Side-chain changes in a nanobody designed against a DUF2185 protein

The target was a DUF2185 domain-containing protein from Myroides.

Target sequence: MKIENEQENKAVITSRDIINGKSFISYVYYDEDGDWQFFDGETIKEQDAAVISIQQILTLDTSLRNLPEMEIDTCVTRNSVGDTWQIG

Starting nanobody, numbered sequentially along its chain: QVQLQESGGGLVQAGGSLRLSCAASGSLSGIKQLDWDRQAPGKQRELVATIFSFGGTNYADSVKGRFTISRDNAKNTVYLQMNSLKPEDTAVYYCNAKRYRSVDSQDDYWGQGTQVTVSS

Folding the sequences together gives this model.
Amino acid sequence: MKIENEQENKAVITSRDIINGKSFISYVYYDEDGDWQFFDGETIKEQDAAVISIQQILTLDTSLRNLPEMEIDTCVTRNSVGDTWQIG
Amino acid sequence: QVQLQESGGGLVQAGGSLRLSCAASGSLSGIKQLDWDRQAPGKQRELVATIFSFGGTNYADSVKGRFTISRDNAKNTVYLQMNSLKPEDTAVYYCNAKRYRSVDSQDDYWGQGTQVTVSS
């Protein structure tokens, strides 16, 4: 799945720090149900989670258009906003 | 087609502890969030604690540091550990499971509730 092909209104999970601009997205998970999760690292259990739309997360970070085509239950990572996504 | 069953409520002295359980069954695919809510007599239902499918948690300010939400995936059960209980924690506690269809539209599944009564 390419993120651009999702419905704009579809719910996604992210963290409050990402929404508030305190950190950047470095971990993306396309989960077992075909839903998206966006976090600022692999230690996701420690992050305060929030629900927003596909449109909202793409507005926060337009570089998400560079995500590869994602398969179910797959994650990708990067070290900085300008870096290429690495299949993890 | 999600069924939720709460248990573990009861009468407890102020300063005491209780652990609530919410056992989930049925079609659990796509459930991303489980909440504990509470409703005291004559008051609106309020959110107490949230756990997301990957472990992120949120708490109401009135319970931070006293309550802990946790989950056992093998049992499909979510817990609310309630410590340092106060009379103002007296309420019916409900568990709620959420599947999001969109940010503005979600399926909510509710349990029957369990009574917690904290005496002074």

All structures and binding effects were computed, not measured, and may be mistaken.

The first mutant, with isoleucine in place of Ser102 in the binder's CDR3, was predicted to be tolerated but no improvement. Both residues lay against target Asn9, so the larger hydrophobic side chain found no new partner. Binder Arg101 gained a backbone hydrogen bond with target Ala11, while binder Tyr100 lost touch with that alanine. The starting design was retained.

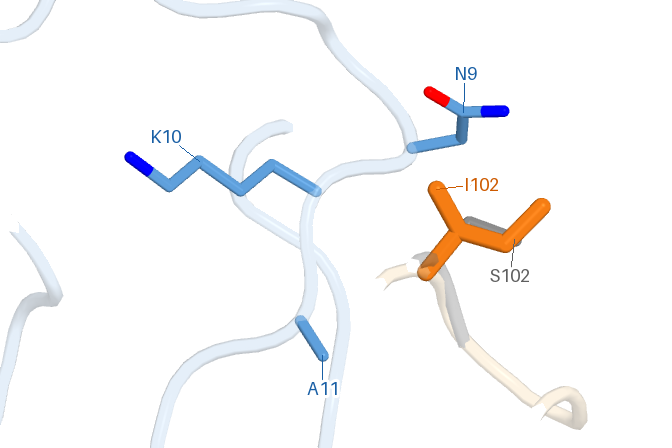
Isoleucine (orange) in place of binder Ser102 (gray), with target Asn9, Lys10 and Ala11 in blue. In every panel, a dashed line is a polar contact in that particular model; the text follows the consensus of the predictions, so the two can differ.

Threonine in place of Ser29 in CDR1, together with proline in place of Phe54 in CDR2, was predicted to be harmless. Threonine gave up the serine's hydrogen bond to target Asp33. Proline kept the phenylalanine's contacts with target Gln37 and Ile44 and added Ile13 and Phe39. Loss and gain may have cancelled, and neither change was kept.

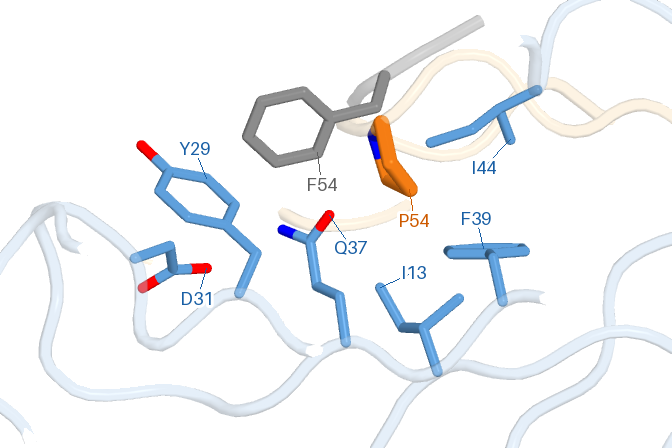
Proline in place of binder Phe54, near target Ile13, Gln37, Phe39 and Ile44.

A mutant with tryptophan in place of Phe52 in CDR2 outperformed the starting design in silico. Phenylalanine had rested only on target Ala49, whereas the broader indole ring also reached Ile13 and Val51. Covering more of this nonpolar patch probably accounted for the gain, perhaps aided by a new hydrogen bond from binder Asn58 to target Asp48. This became the best design so far.

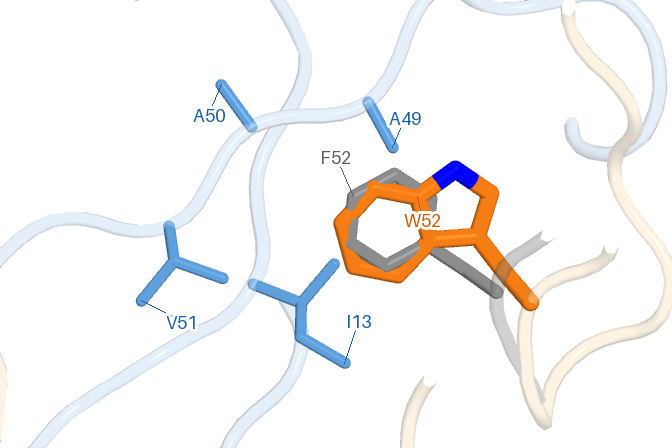
Tryptophan in place of binder Phe52, with target Ile13, Ala49, Ala50 and Val51.

Arginine in place of Phe54 was predicted to be damaging. With Trp52 present, the phenylalanine lay among target Ile13, Phe39, Ile44, Lys45 and Ala49. Arginine kept only Ile44 of these, turning toward target Tyr29 and Gln37 and hydrogen bonding to Tyr27. The new polar bond apparently did not repay the lost nonpolar packing, and Phe54 stayed.

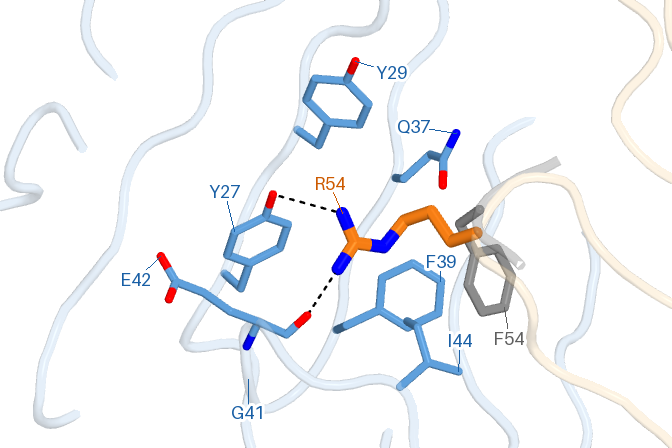
Arginine in place of binder Phe54, among target Tyr27, Tyr29, Gln37, Phe39 and Ile44.

Combining arginine in place of Phe54 with tyrosine in place of Val103 in CDR3 gave a mutant that underperformed the best design so far in silico. Arginine again left target Ile13, Phe39, Lys45 and Ala49. Tyrosine preserved the valine's backbone hydrogen bond with target Asn9 and its contacts with Ala11, Ile52 and Ser53. Neither its added packing against Asn9 nor a new hydrogen bond from binder Ser53 to target Gln37 rescued the pair.

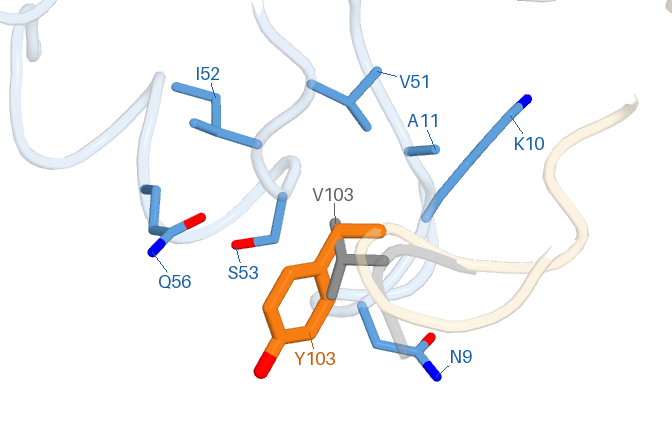
Tyrosine in place of binder Val103, beside target Asn9, Ala11, Ile52 and Ser53.

Aspartate in place of Tyr100 in CDR3 was predicted to be harmful and was dropped. The aromatic ring had covered target Ala11 and Val51, which the short carboxylate side chain scarcely reached. A charged group is a poor partner for such hydrocarbon surfaces, and a new backbone hydrogen bond between binder Arg101 and target Ala11 did not seem to compensate.

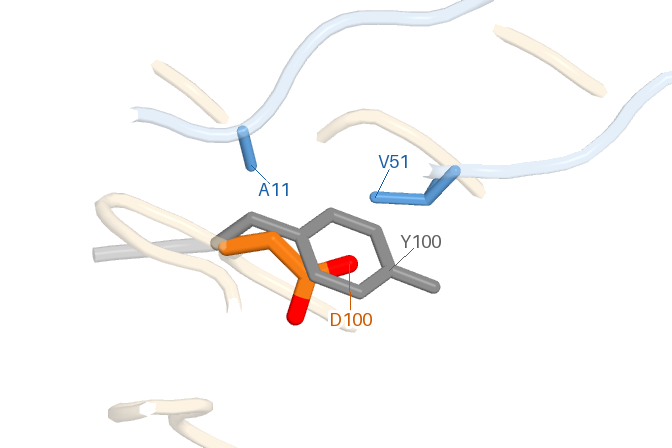
Aspartate in place of binder Tyr100, with target Ala11 and Val51.

With glutamate in place of Tyr100, the nanobody also underperformed in silico. The longer acid maintained contact with target Val51 but not with Ala11. Taken together, the two acidic mutants suggested that reach alone was insufficient and that the site preferred a broad, uncharged side chain. The tyrosine remained.

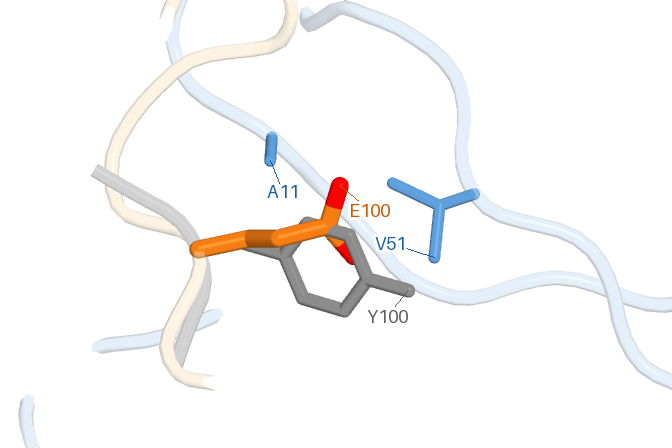
Glutamate in place of binder Tyr100, with target Ala11 and Val51.

Aspartate in place of Gly55 in CDR2 was predicted to be tolerated, without benefit. Glycine had only grazed target Lys45, and aspartate leaned against it, although the opposite charges formed no salt bridge. Meanwhile, binder Phe54 lost contact with target Ile13. The exchange appeared roughly even, and it was not carried forward.

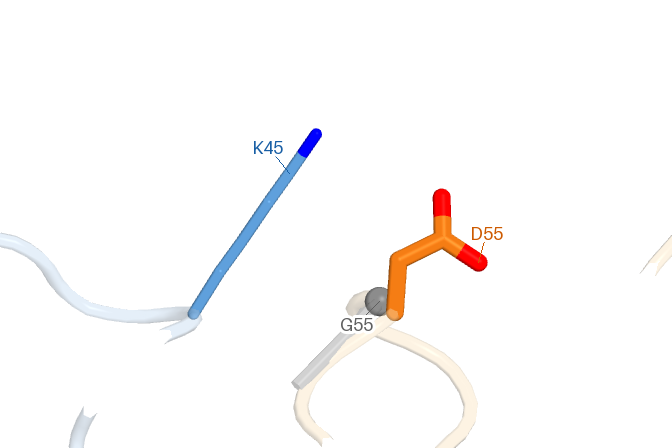
Aspartate in place of binder Gly55, next to target Lys45.

Arginine in place of Lys32 in CDR1 and methionine in place of Val103 were together predicted to be severely damaging, and both were discarded. Lysine had formed salt bridges with target Asp31, Asp33 and Asp35, and arginine lost the one to Asp31. Methionine kept the valine's contacts and added target Val51. The compact ammonium group of lysine may fit the acidic cluster better than a flat guanidinium, but neither change was tested alone.

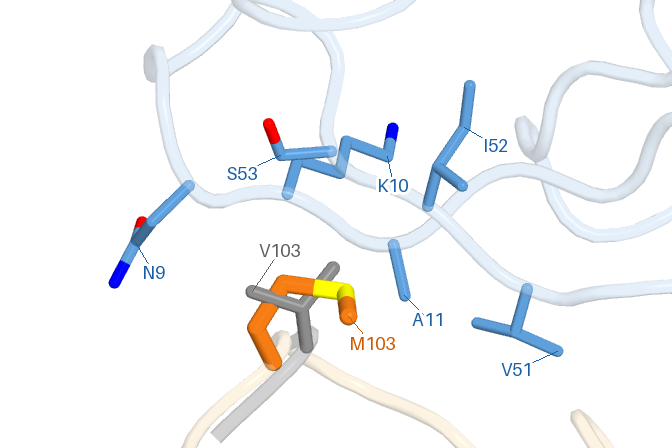
Methionine in place of binder Val103, near target Asn9, Ala11, Val51, Ile52 and Ser53.

The mutant carrying isoleucine in place of Trp52 and arginine in place of Asn58, both in CDR2, underperformed in silico by a wide margin. Isoleucine touched target Ile13 and Ala49 but missed Val51. Arginine replaced a hydrogen bond to target Asp48 with a salt bridge, yet came close to the like charge of target Arg16. Binder Phe54 also lost much of its packing. Poorer coverage and repulsion could both have contributed, and the pair was set aside.

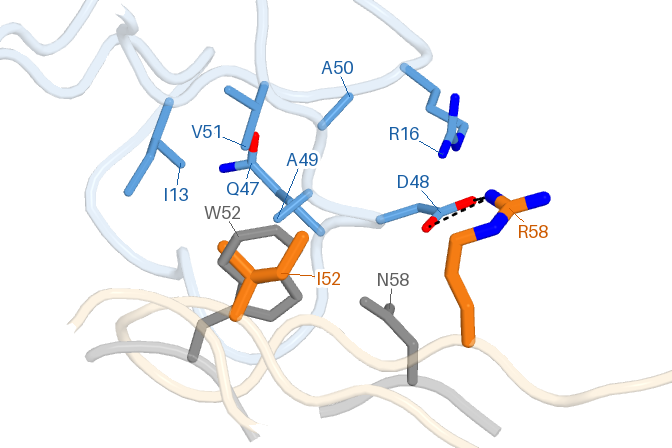
Isoleucine and arginine in place of binder Trp52 and Asn58, with target Ile13, Arg16, Asp48, Ala49 and Val51.

Tyrosine in place of Thr57 in CDR2 was predicted to be advantageous. Threonine had hardly met target Lys45. Tyrosine lay against Lys45 and Glu46, and its backbone hydrogen bonded to the backbone of Lys45 and Gln47 in the same target loop. Binder Lys64 gained a salt bridge with target Glu46, and binder Phe54 shifted from target Ile44 and Lys45 toward Thr43. The ring probably helped the two backbones align. Tyr57 joined Trp52 in the best design so far.

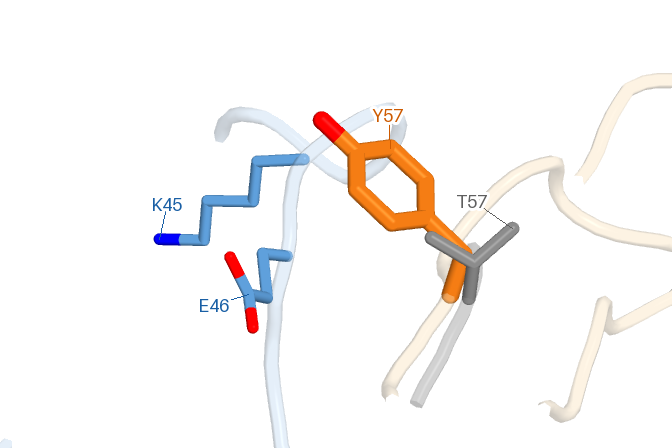
Tyrosine in place of binder Thr57, alongside target Lys45 and Glu46.

Leucine in place of Phe54 was predicted to be very harmful and was not adopted. Phenylalanine had contacted target Ile13, Phe39, Thr43 and Ala49, with a backbone hydrogen bond to Thr43. Leucine retained only Phe39, settling among target Tyr29, Gln37 and Ile44. Binder Tyr57 also lost its backbone bond with target Lys45, which suggested a loosened hold on that loop.

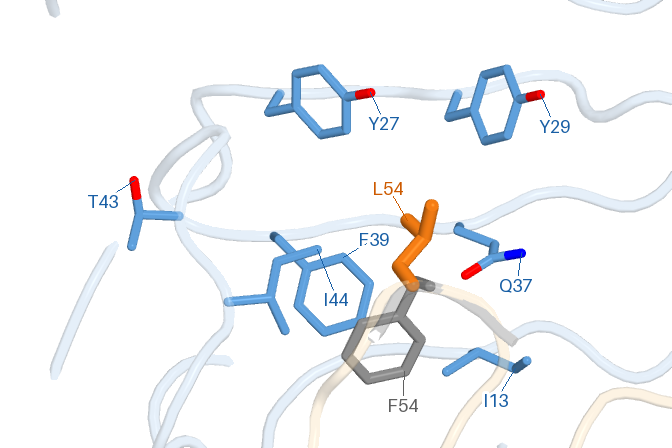
Leucine in place of binder Phe54, among target Ile13, Tyr29, Gln37, Phe39, Thr43 and Ile44.

A mutant with serine in place of Trp52 greatly underperformed the best design so far in silico. The complex could not be modelled reliably, so no new contacts could be read. A small polar side chain presumably could not replace the indole across target Ile13, Ala49 and Val51, and the tryptophan was kept.

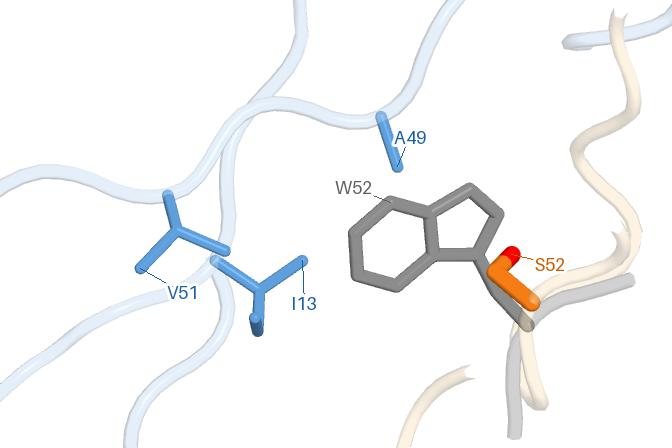
Serine in place of binder Trp52, with target Ile13, Ala49 and Val51.

Aspartate in place of Tyr100, now in the design containing Tyr57, was predicted to be strongly damaging. Here the ring of Tyr100 rested only on target Val51, and aspartate made little contact with it. Hydrogen bonds appeared elsewhere, from binder Ser29, Arg101 and Asp104 to target Asp33, Ala11 and Asn9 respectively, but were apparently no substitute for the ring. Tyr100 again stayed.

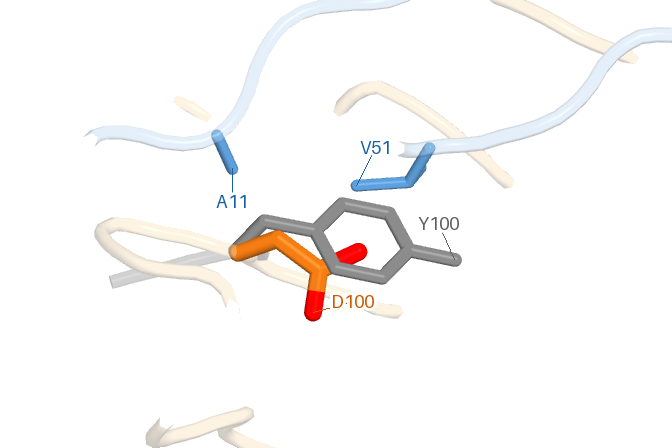
Aspartate in place of binder Tyr100, shown beside target Ala11 and Val51.

Leucine in place of Phe54, accompanied by serine in place of Gly56 in CDR2, was predicted to be helpful. Glycine had merely brushed the target loop, whereas serine hydrogen bonded to the backbone of target Thr43 and to Gln47. Leucine lay against target Tyr29, Gln37, Phe39 and Thr43 and preserved the backbone bond to Thr43. Binder Trp52 extended to target Ala50 and binder Ser53 bonded to target Gln37, though binder Lys64 lost its salt bridge. Since leucine alone had done so poorly in the same design, serine made the difference, probably by securing the loop. Whether serine needed the leucine was not tested. Both changes entered the best design so far.

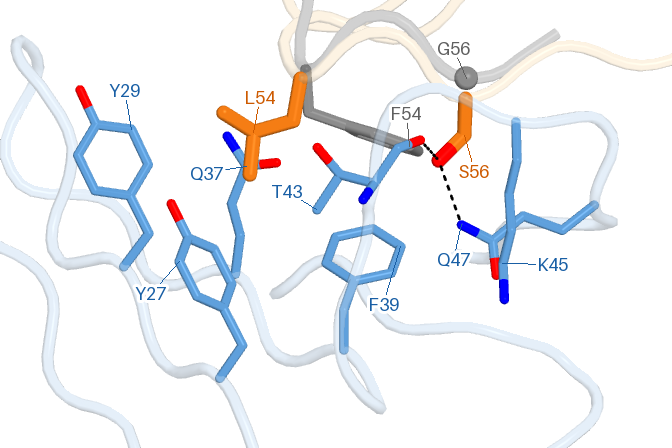
Leucine and serine in place of binder Phe54 and Gly56, with target Tyr29, Gln37, Phe39, Thr43 and Gln47.

With threonine back in place of Tyr57, the design underperformed in silico. The backbone bonds to target Lys45 and Gln47 vanished, along with the packing against Glu46. Binder Leu54 and Ser56 also lost backbone bonds to target Thr43. Tyr57 thus appeared to support its neighbours as well as its own contacts, and it was retained.

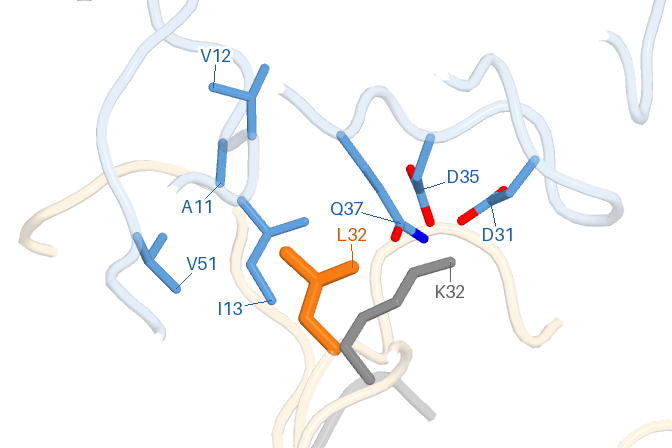
Leucine in place of binder Lys32, with target Ile13, Asp31 and Asp35.

Correction of order: the caption above belongs to the mutant with leucine in place of Lys32, which was made from the same design just before the return to threonine. It was predicted to be highly damaging and was discarded. No dependable bound arrangement emerged. Leucine has no charge with which to replace the lysine's salt bridges to target Asp31, Asp33 and Asp35, so the change probably removed an electrostatic anchor.

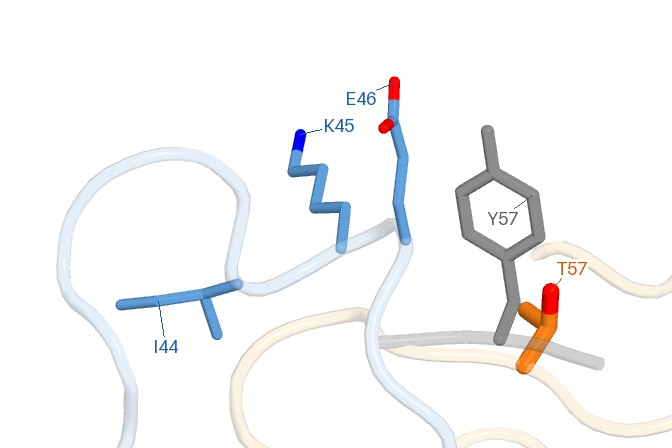
Threonine in place of binder Tyr57, beside target Ile44, Lys45 and Glu46.

Arginine in place of Ser102 was predicted to be very harmful and was not kept. Like serine and the earlier isoleucine, it lay against target Asn9, so its own contacts did not explain the result. In CDR2, binder Leu54 and Ser56 lost backbone bonds to target Thr43, possibly reflecting a shift of the whole nanobody.

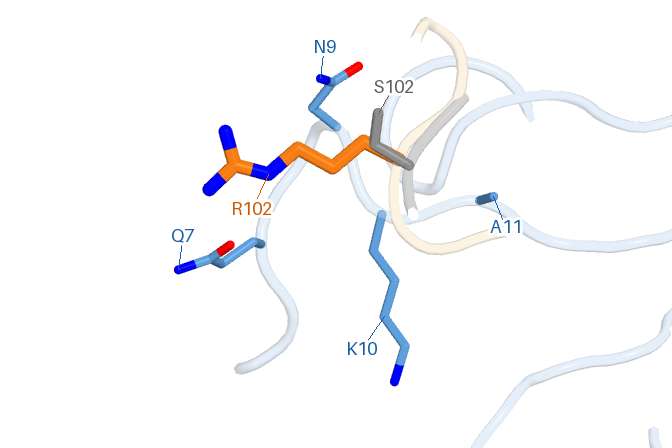
Arginine in place of binder Ser102, near target Gln7, Asn9, Lys10 and Ala11.

The best design overall carried Trp52, Leu54, Ser56 and Tyr57. It far outperformed the starting nanobody in silico, and its interface was modelled with confidence.

Final sequence: QVQLQESGGGLVQAGGSLRLSCAASGSLSGIKQLDWDRQAPGKQRELVATIWSLGSYNYADSVKGRFTISRDNAKNTVYLQMNSLKPEDTAVYYCNAKRYRSVDSQDDYWGQGTQVTVSS

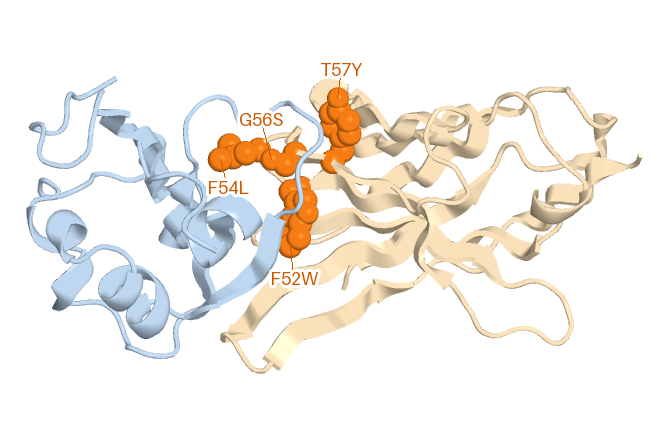
The final complex, with the target pale blue, the binder pale orange and the side chains that differ from the start as orange spheres.

The predictions favored a binder with lysine at position 32, facing target Asp31, Asp33 and Asp35, and with broad aromatic side chains on the nonpolar surface: Trp52 over target Ile13, Ala49, Ala50 and Val51, and Tyr100 against target Val51. They also favored backbone pairing with the target loop from Thr43 to Gln47, supported by a small hydroxyl side chain at binder position 56 and tyrosine at 57. Binder position 54 suited a nonpolar residue, with leucine favored only alongside Ser56. Binder Val103 supplied a backbone bond to target Asn9, though its replacements were never tested alone. The predictions argued against removing the binder's charge at 32, shrinking 52, placing an acid at 100, or introducing arginine at 54 or 102.